Minibinder variants against a bacterial four helix bundle protein

The binder covers a mostly helical surface of a bacterial four helix bundle protein, where a strip of leucines runs between charged side chains, many of them arginines. The site extends onto the loops at both ends of the target chain. The binder is a helical miniprotein of 91 residues. All structures and binding effects described here are computed predictions, and none has been measured.

Target sequence: MIAPTTHRDLLAWAEAMTLVEVVYRDTAGFPKEETYGLVSQIRRAAVSVPSNIAEGAARNSSREWVQFLGITCGSLAELDTQLELAIRLGFLKADAPAVNQMHRVGRLVRLLRKSLKIRSDEKK

Starting binder sequence: METLAQFLSRLISLVAEYFKQGISQSEIVDKLVAELKEFLKAHGMPNLLSESEIKGKTKHLKDFLEDPKYGTENFDAEEFANMFLTGFFQW

Modelled complex:
Amino acid sequence: MIAPTTHRDLLAWAEAMTLVEVVYRDTAGFPKEETYGLVSQIRRAAVSVPSNIAEGAARNSSREWVQFLGITCGSLAELDTQLELAIRLGFLKADAPAVNQMHRVGRLVRLLRKSLKIRSDEKK
Amino acid sequence: METLAQFLSRLISLVAEYFKQGISQSEIVDKLVAELKEFLKAHGMPNLLSESEIKGKTKHLKDFLEDPKYGTENFDAEEFANMFLTGFFQW
Repeated sequence: MIAPTTHRDLLAWAEAMTLVEVVYRDTAGFPKEETYGLVSQIRRAAVSVPSNIAEGAARNSSREWVQFLGITCGSLAELDTQLELAIRLGFLKADAPAVNQMHRVGRLVRLLRKSLKIRSDEKK
Repeated sequence: METLAQFLSRLISLVAEYFKQGISQSEIVDKLVAELKEFLKAHGMPNLLSESEIKGKTKHLKDFLEDPKYGTENFDAEEFANMFLTGFFQW
């Protein structure tokens, strides 16, 4: 109960699932020419966020978990770049829900990663 | 007995009230630690975390909340409660 038993117990995973939903909603109105271009890339980056959180949580060591959270940060940076492109191209507003949710998820992931590094160091 | 989801909802409500009262984020962390201790006692786990672990996690969370690189000075109540539980239990 107190420690997560699966990724479904993680607030970061739940917020990342919400990020995917919001990204799909916010990209639905993009130009049809972008269906297999920027929309596809944005959605792929978004989906990888909760996927990597879940994969890290399935590992048996905090060190591996921290590594997958590092990969998650990489996916968030990719998504950040792609949403910025969408904003510059006029497809997305700078205050879109997806941008706000991405930042919320990013803060949770960084805190989780940092907390796990401290726990790992303290066990010695 | 209070579930984790119910506890999170209660923390969100408390944080919202503390924000209205103008209580600092640092002091709110201390208040939520007290609530967490009571939650653990109610679940038969009063010693799940040692006092030194609580002290270390409290300092770590306060440092993170004040770090301009990672956070903002003004989280909303839901985000603050989520950050608190994530920082303390990786929930």

At the start, binder helices 3 and 4 lie against the target helix carrying L108, L111 and L112. Binder D76, E78 and E79 form salt bridges with target R104, while binder helix 2 and the following loop meet target I2. Each trial modifies the current lead, the best design up to that point, and is compared with it. The starting binder is the first lead.

1. The N82L variant is predicted to bind more weakly than the current lead. N82, in binder helix 4, rests against target L11 and hydrogen bonds to target E15. Leucine is similar in size but cannot make that bond, which may account for the loss. The variant has no reliable placement on the target, so its own contacts are unknown.

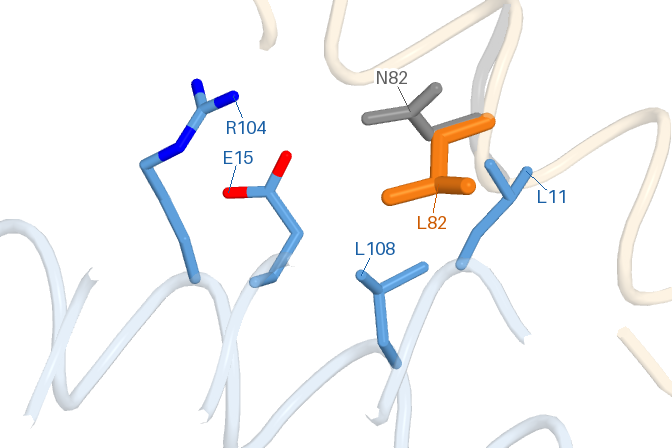
N82L overlaid on the earlier design's pose near target L11, E15, R104 and L108, with the old side chain gray, the new one orange and target residues blue. Here and below, any dashes link polar atoms that lie close in one sampled model; the discussion ignores those that don't recur across predictions.

2. When K57T goes into the binder, predicted affinity for the target falls. K57, in helix 3, sits close to target R119, so removing its positive charge might be expected to relieve repulsion. The threonine variant, however, has no dependable bound structure, and the contacts do not explain the result. K57 stays.

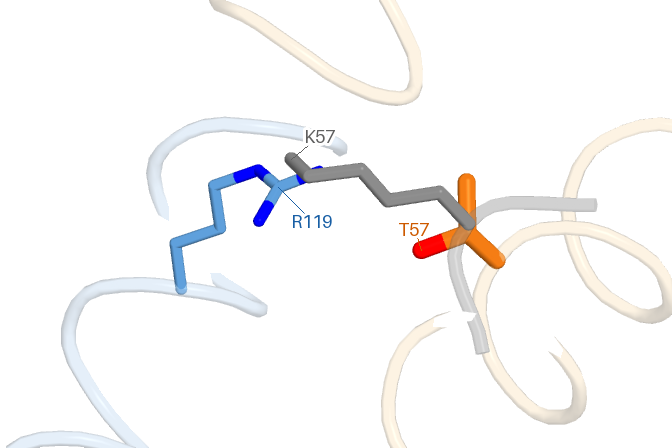
K57T shown with target R119.

3. In terms of binding the target, F64L is predicted to make the binder inferior to the current lead. The phenylalanine, in helix 3, lies against target R110 and L111. Leucine remains hydrophobic but lacks the broad, flat ring and may cover this patch less well, although the modelled complex is too uncertain to show it.

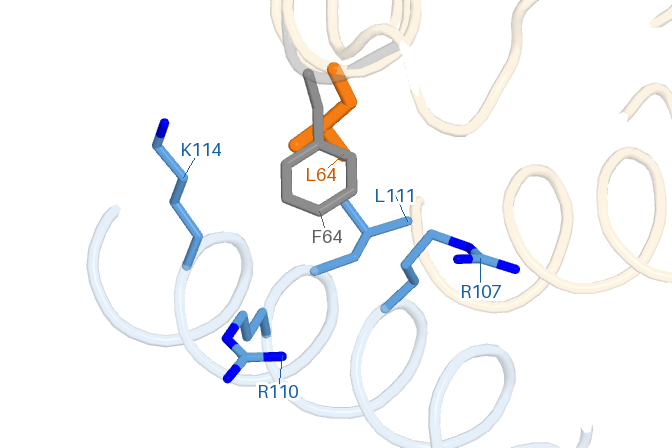
F64L overlaid on the earlier design's pose, with target R107, R110, L111 and K114.

4. The variant combining M45W and E79K is expected to bind more weakly than the current lead. Binder M45, in a loop, touches target I2, and E79 in helix 4 forms salt bridges with target R104 and R107. Lysine would face those arginines with a like charge, and tryptophan could crowd I2. The variant cannot be placed with confidence, and either change or both may be responsible.

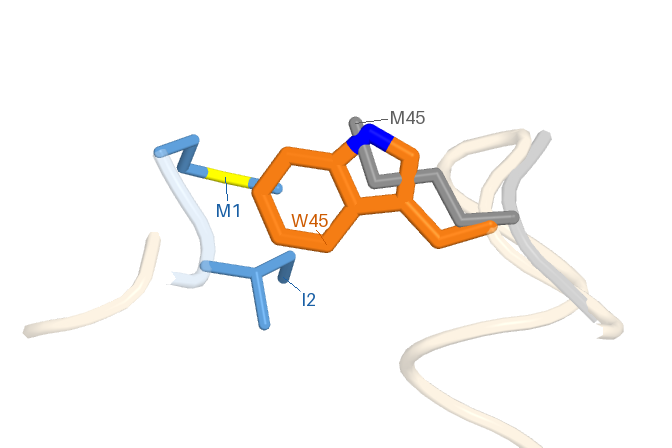
M45W overlaid on the earlier design's pose, with target M1 and I2.

5. With F64M in the binder, computed affinity drops. Methionine offers a flexible nonpolar chain where the ring meets target R110 and L111, and no trustworthy bound arrangement emerges. Together with the leucine result, this suggests that hydrophobicity alone is not enough at binder position 64.

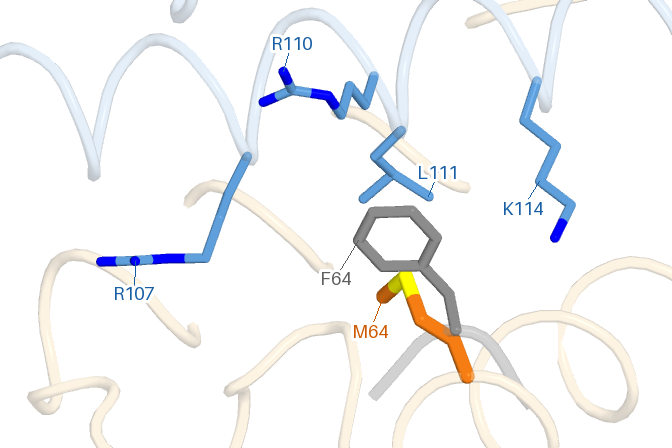
F64M superimposed on the earlier design's pose beside target R107, R110, L111 and K114.

6. N82V is expected to leave the design a poorer binder than the current lead. Like leucine, valine cannot replace the asparagine's hydrogen bond to target E15, and its branching next to the backbone is also less suited to a helix. Its contacts are uncertain, but both results hint that the starting binder benefits from a polar group here.

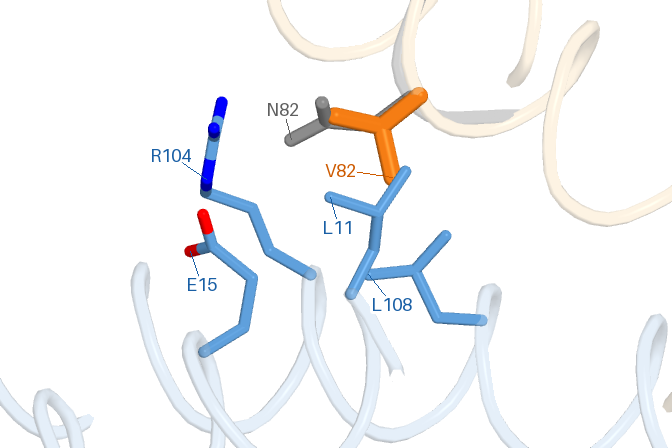
N82V superimposed on the earlier design's pose beside target L11, E15, R104 and L108.

7. The F64Y variant is predicted to show weaker binding than the current lead. Tyrosine keeps the ring that meets target R110 and L111 but adds a hydroxyl, which may be too bulky or costly to bury. Without a reliable model of the complex, that remains an inference. The starting binder is still the lead.

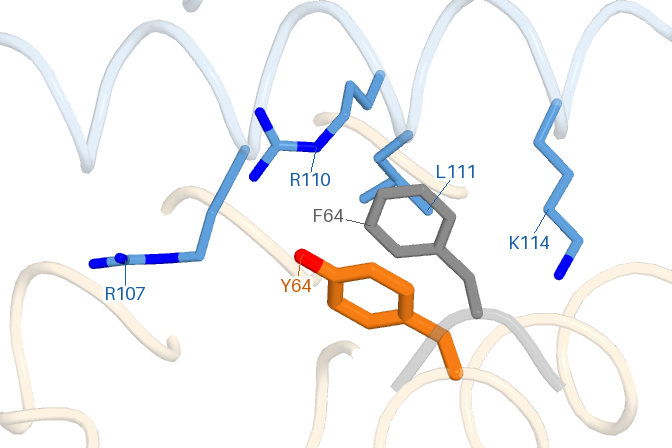
F64Y shown with target R107, R110, L111 and K114.

8. When G87V and F89L go into helix 4 together, predicted affinity rises. Binder G87 only grazes target L111 and S115, whereas V87 packs against L111 and hydrogen bonds to S115 through its backbone. Binder L89 touches target I2, as F89 does. Nearby contacts shift too: binder F64 gains target R107, for example, while binder L85 and T86 lose target L11 and L108, respectively. Replacing glycine plausibly fills a gap and steadies the helix, but neither change is tested alone. Both carry forward in the new lead.

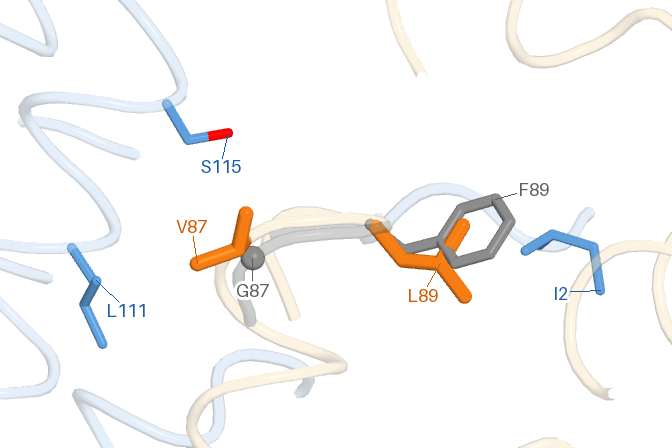
G87V and F89L shown with target I2, L111 and S115.

9. For binding the target, H60L is predicted to make the binder far superior to the current lead. H60, in helix 3, contacts target L111, K114, S115 and I118 and hydrogen bonds to the L111 backbone. Leucine keeps only K114 and I118, while binder K57 now reaches target I118 and binder Q90 hydrogen bonds to target S115. A likely reading is that a nonpolar side chain suits I118 and the hydrocarbon stem of K114, and avoids the cost of stripping water from histidine. This variant becomes the lead.

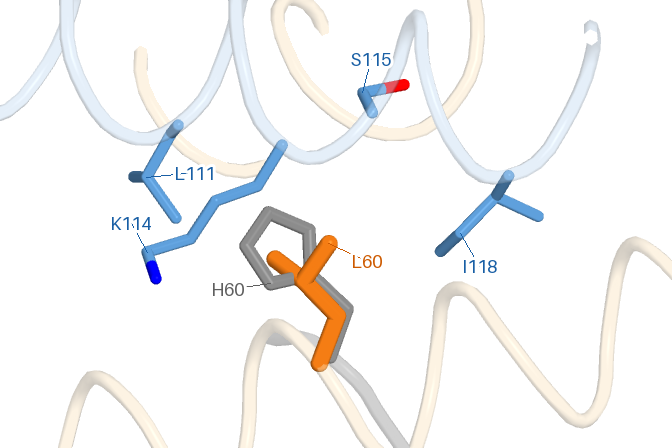
H60L shown with target L111, K114, S115 and I118.

10. The L49M variant is expected to bind on par with the current lead. Neither leucine nor methionine makes a lasting target contact from this binder loop position, which fits the neutral outcome of a conservative swap. The lead keeps L49.

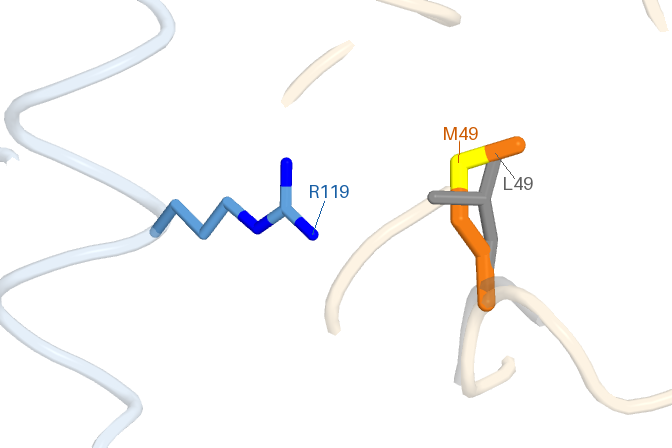
L49M shown with target R119.

11. When H43N goes into the binder, modelled affinity holds. H43, in helix 2, touches target I2, and asparagine gives up that contact. Binder K57 also loses target I118. Both contacts appear dispensable, the first perhaps because other binder residues also cover I2. The change is not kept.

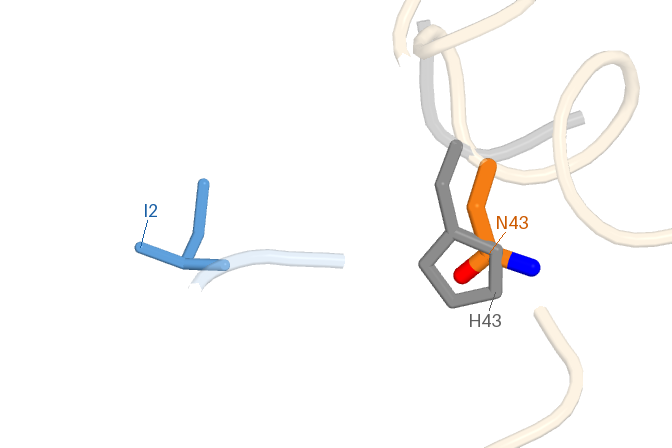
H43N shown with target I2.

12. W91K is expected to make the binder inferior to the current lead at engaging the target. W91, the binder's last residue, lies against target D9 and L11, hydrogen bonds to the D9 backbone and forms a backbone-to-backbone hydrogen bond with L11. Lysine loses all of these and touches target L116 instead, while binder T86 and Q90 lose target L111 and L112, respectively. The charged residue seems to draw the binder's tail away from its anchor, and the lead is unchanged.

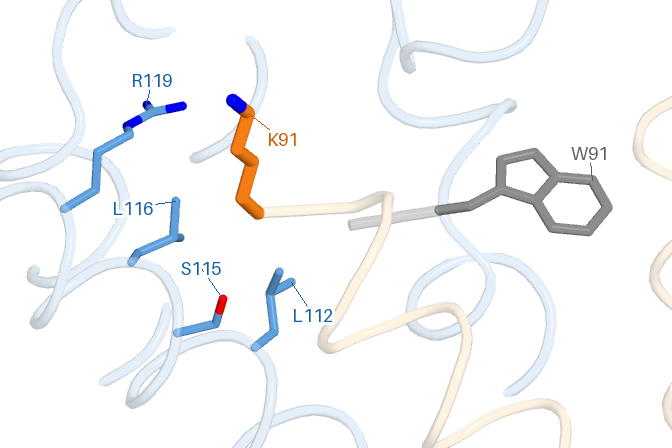
W91K with the old binder overlaid on the new pose, near target L112, S115, L116 and R119.

13. The variant carrying M45L and F64W is predicted to bind far more weakly than the current lead. In the binder loop, L45 scarcely reaches target I2, which methionine contacts. W64 keeps the phenylalanine's contacts with target R107 and L111 and adds R110 and K114, but binder H43, K57 and L61 lose target I2, I118 and L111, respectively. The larger ring may prop helix 3 away from the target, though its effect cannot be separated from that of M45L. Neither change is kept.

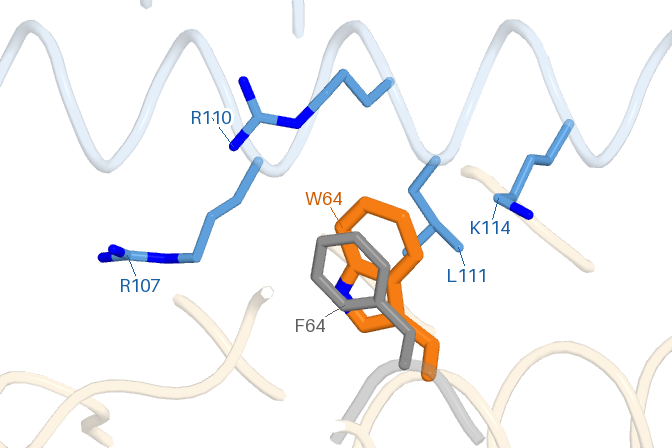
F64W shown with target R107, R110, L111 and K114.

14. With E78S in the binder, predicted affinity is about the same. E78, in helix 4, forms a salt bridge with target R104 but also sits near the negative charge of target E15. Serine removes attraction and repulsion together, and these may offset each other. Hydrogen bonds also appear from binder Y70 to target R110 and from binder N82 to target E15. The lead keeps E78.

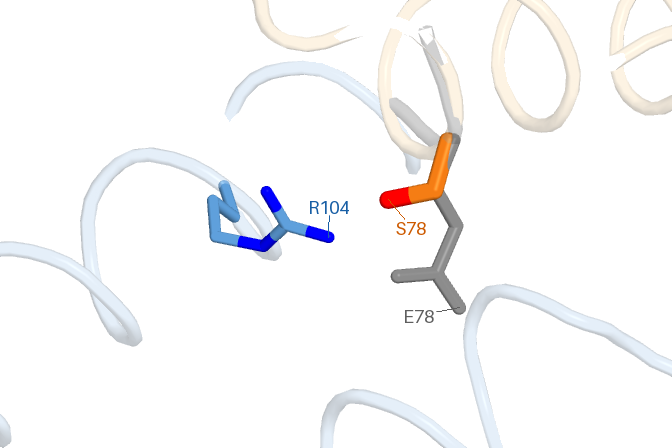
E78S shown with target R104.

15. In terms of predicted binding, E78K puts the binder level with the current lead. Reversing the charge trades the salt bridge to target R104 for one to target E15, and binder N82 gains contact with target L108. Lying between opposite charges, this position seems to accept either sign or none. The change is not carried forward.

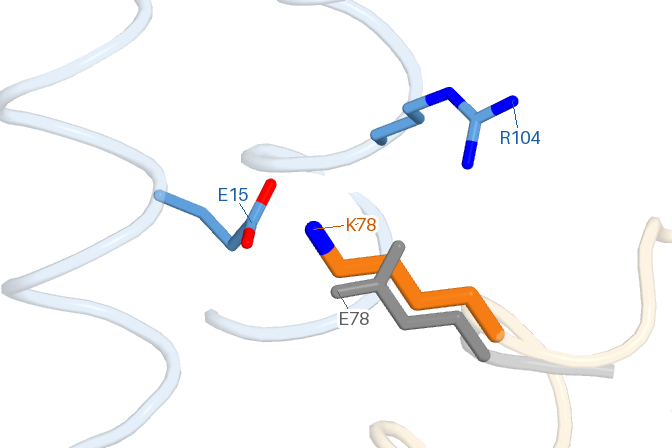
E78K shown with target E15 and R104.

16. The E53Y variant is predicted to bind far more weakly than the current lead. E53, in helix 3, lies against target E122 and hydrogen bonds to it through the binder backbone, despite their like charges. Tyrosine loses this and only brushes target R119. Binder K57 and L60 gain contacts with target S115, while binder H43, K57 and T86 lose target I2, I118 and L111, respectively. Such scattered losses suggest that the bulky ring disturbs how the whole binder sits. E53 stays.

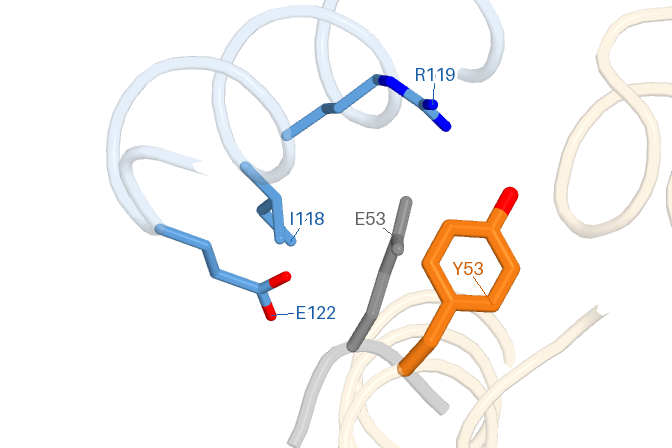
E53Y shown with target I118, R119 and E122.

17. When S52W and Q90W enter the binder together, computed affinity holds. In helix 3, W52 replaces a hydrogen bond to target E122 with packing against target I118 and E122. In the binder's tail, W90 meets target P4 and gives up the glutamine's contacts with target L112, S115 and L116. Binder T86 also loses target L111. Gains and losses may balance, but the separate effects are unknown, and neither change is kept.

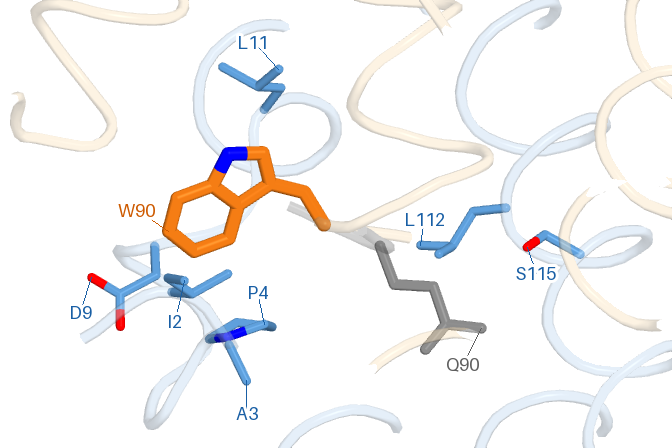
Q90W shown with target residues including I2, P4, L11, L112 and S115.

18. For binding the target, W91V is expected to make the binder superior to the current lead. Valine gives up the tryptophan's contacts with target D9 and its packing against target L11, and settles against target P4. Unlike lysine, it preserves the backbone hydrogen bond with L11. A compact nonpolar side chain seems to fit this corner while leaving the tail anchored. This variant becomes the lead.

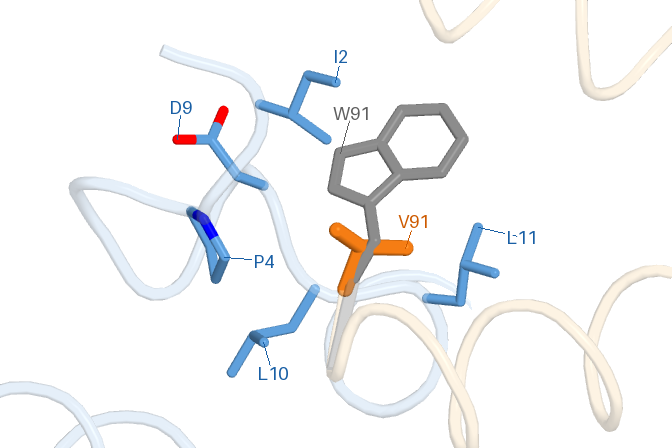
W91V shown with target I2, P4, D9, L10 and L11.

19. The variant with L48A and V91I is predicted to show binding on par with the current lead. Binder L48, in a loop, only skims target E122, and alanine has no persistent contact. I91 keeps the valine's contact with target P4 and backbone bond to target L11, while binder L60 gains target S115. The interface is little altered, and neither change is adopted.

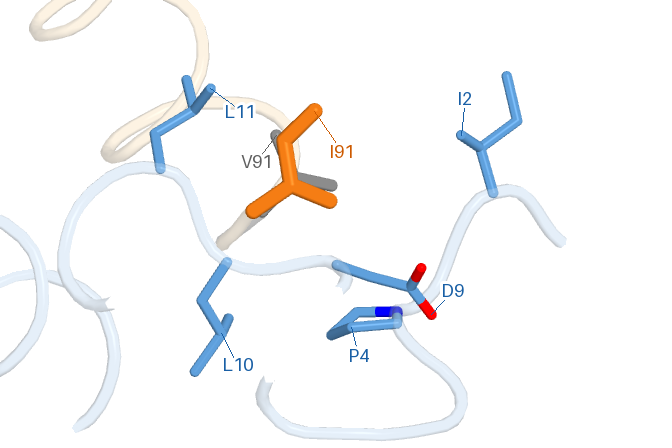
V91I shown with target I2, P4, D9, L10 and L11.

The best design overall is the lead from trial 18, carrying H60L, G87V, F89L and W91V. It is predicted to bind far better than the starting binder, and its interface is modelled with confidence.

Final binder sequence: METLAQFLSRLISLVAEYFKQGISQSEIVDKLVAELKEFLKAHGMPNLLSESEIKGKTKLLKDFLEDPKYGTENFDAEEFANMFLTVFLQV

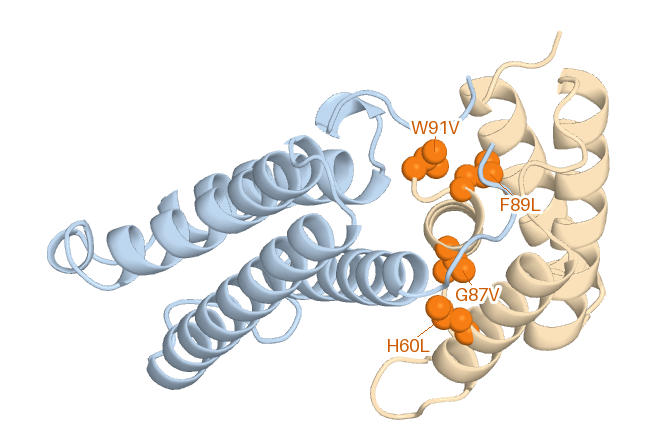
The whole final complex, with the target pale blue, the binder pale orange and side chains that differ from the start as orange spheres.

The predictions favor a binder that covers this target's hydrophobic residues with closely fitting nonpolar side chains. The clearest preference is leucine over histidine at binder position 60, against target K114 and I118. Binder L61, F64, M83, T86 and V87 surround target L111, with phenylalanine preferred at 64 and the evidence for V87 coming only in combination with L89. Position 91 is best served by valine, or apparently isoleucine, touching target P4 while its backbone bonds to target L11.

Around this core, the favored designs keep binder M45 against target I2, an acidic E79 facing target R104 and R107, and the polar residues E53, K57 and N82. Binder positions 43, 49 and 78 tolerate the changes tried. The predictions argue against leucine, methionine or tyrosine at 64, leucine or valine at 82, threonine at 57, lysine at 91 and especially tyrosine at 53. They also disfavor M45W paired with E79K and, strongly, M45L paired with F64W.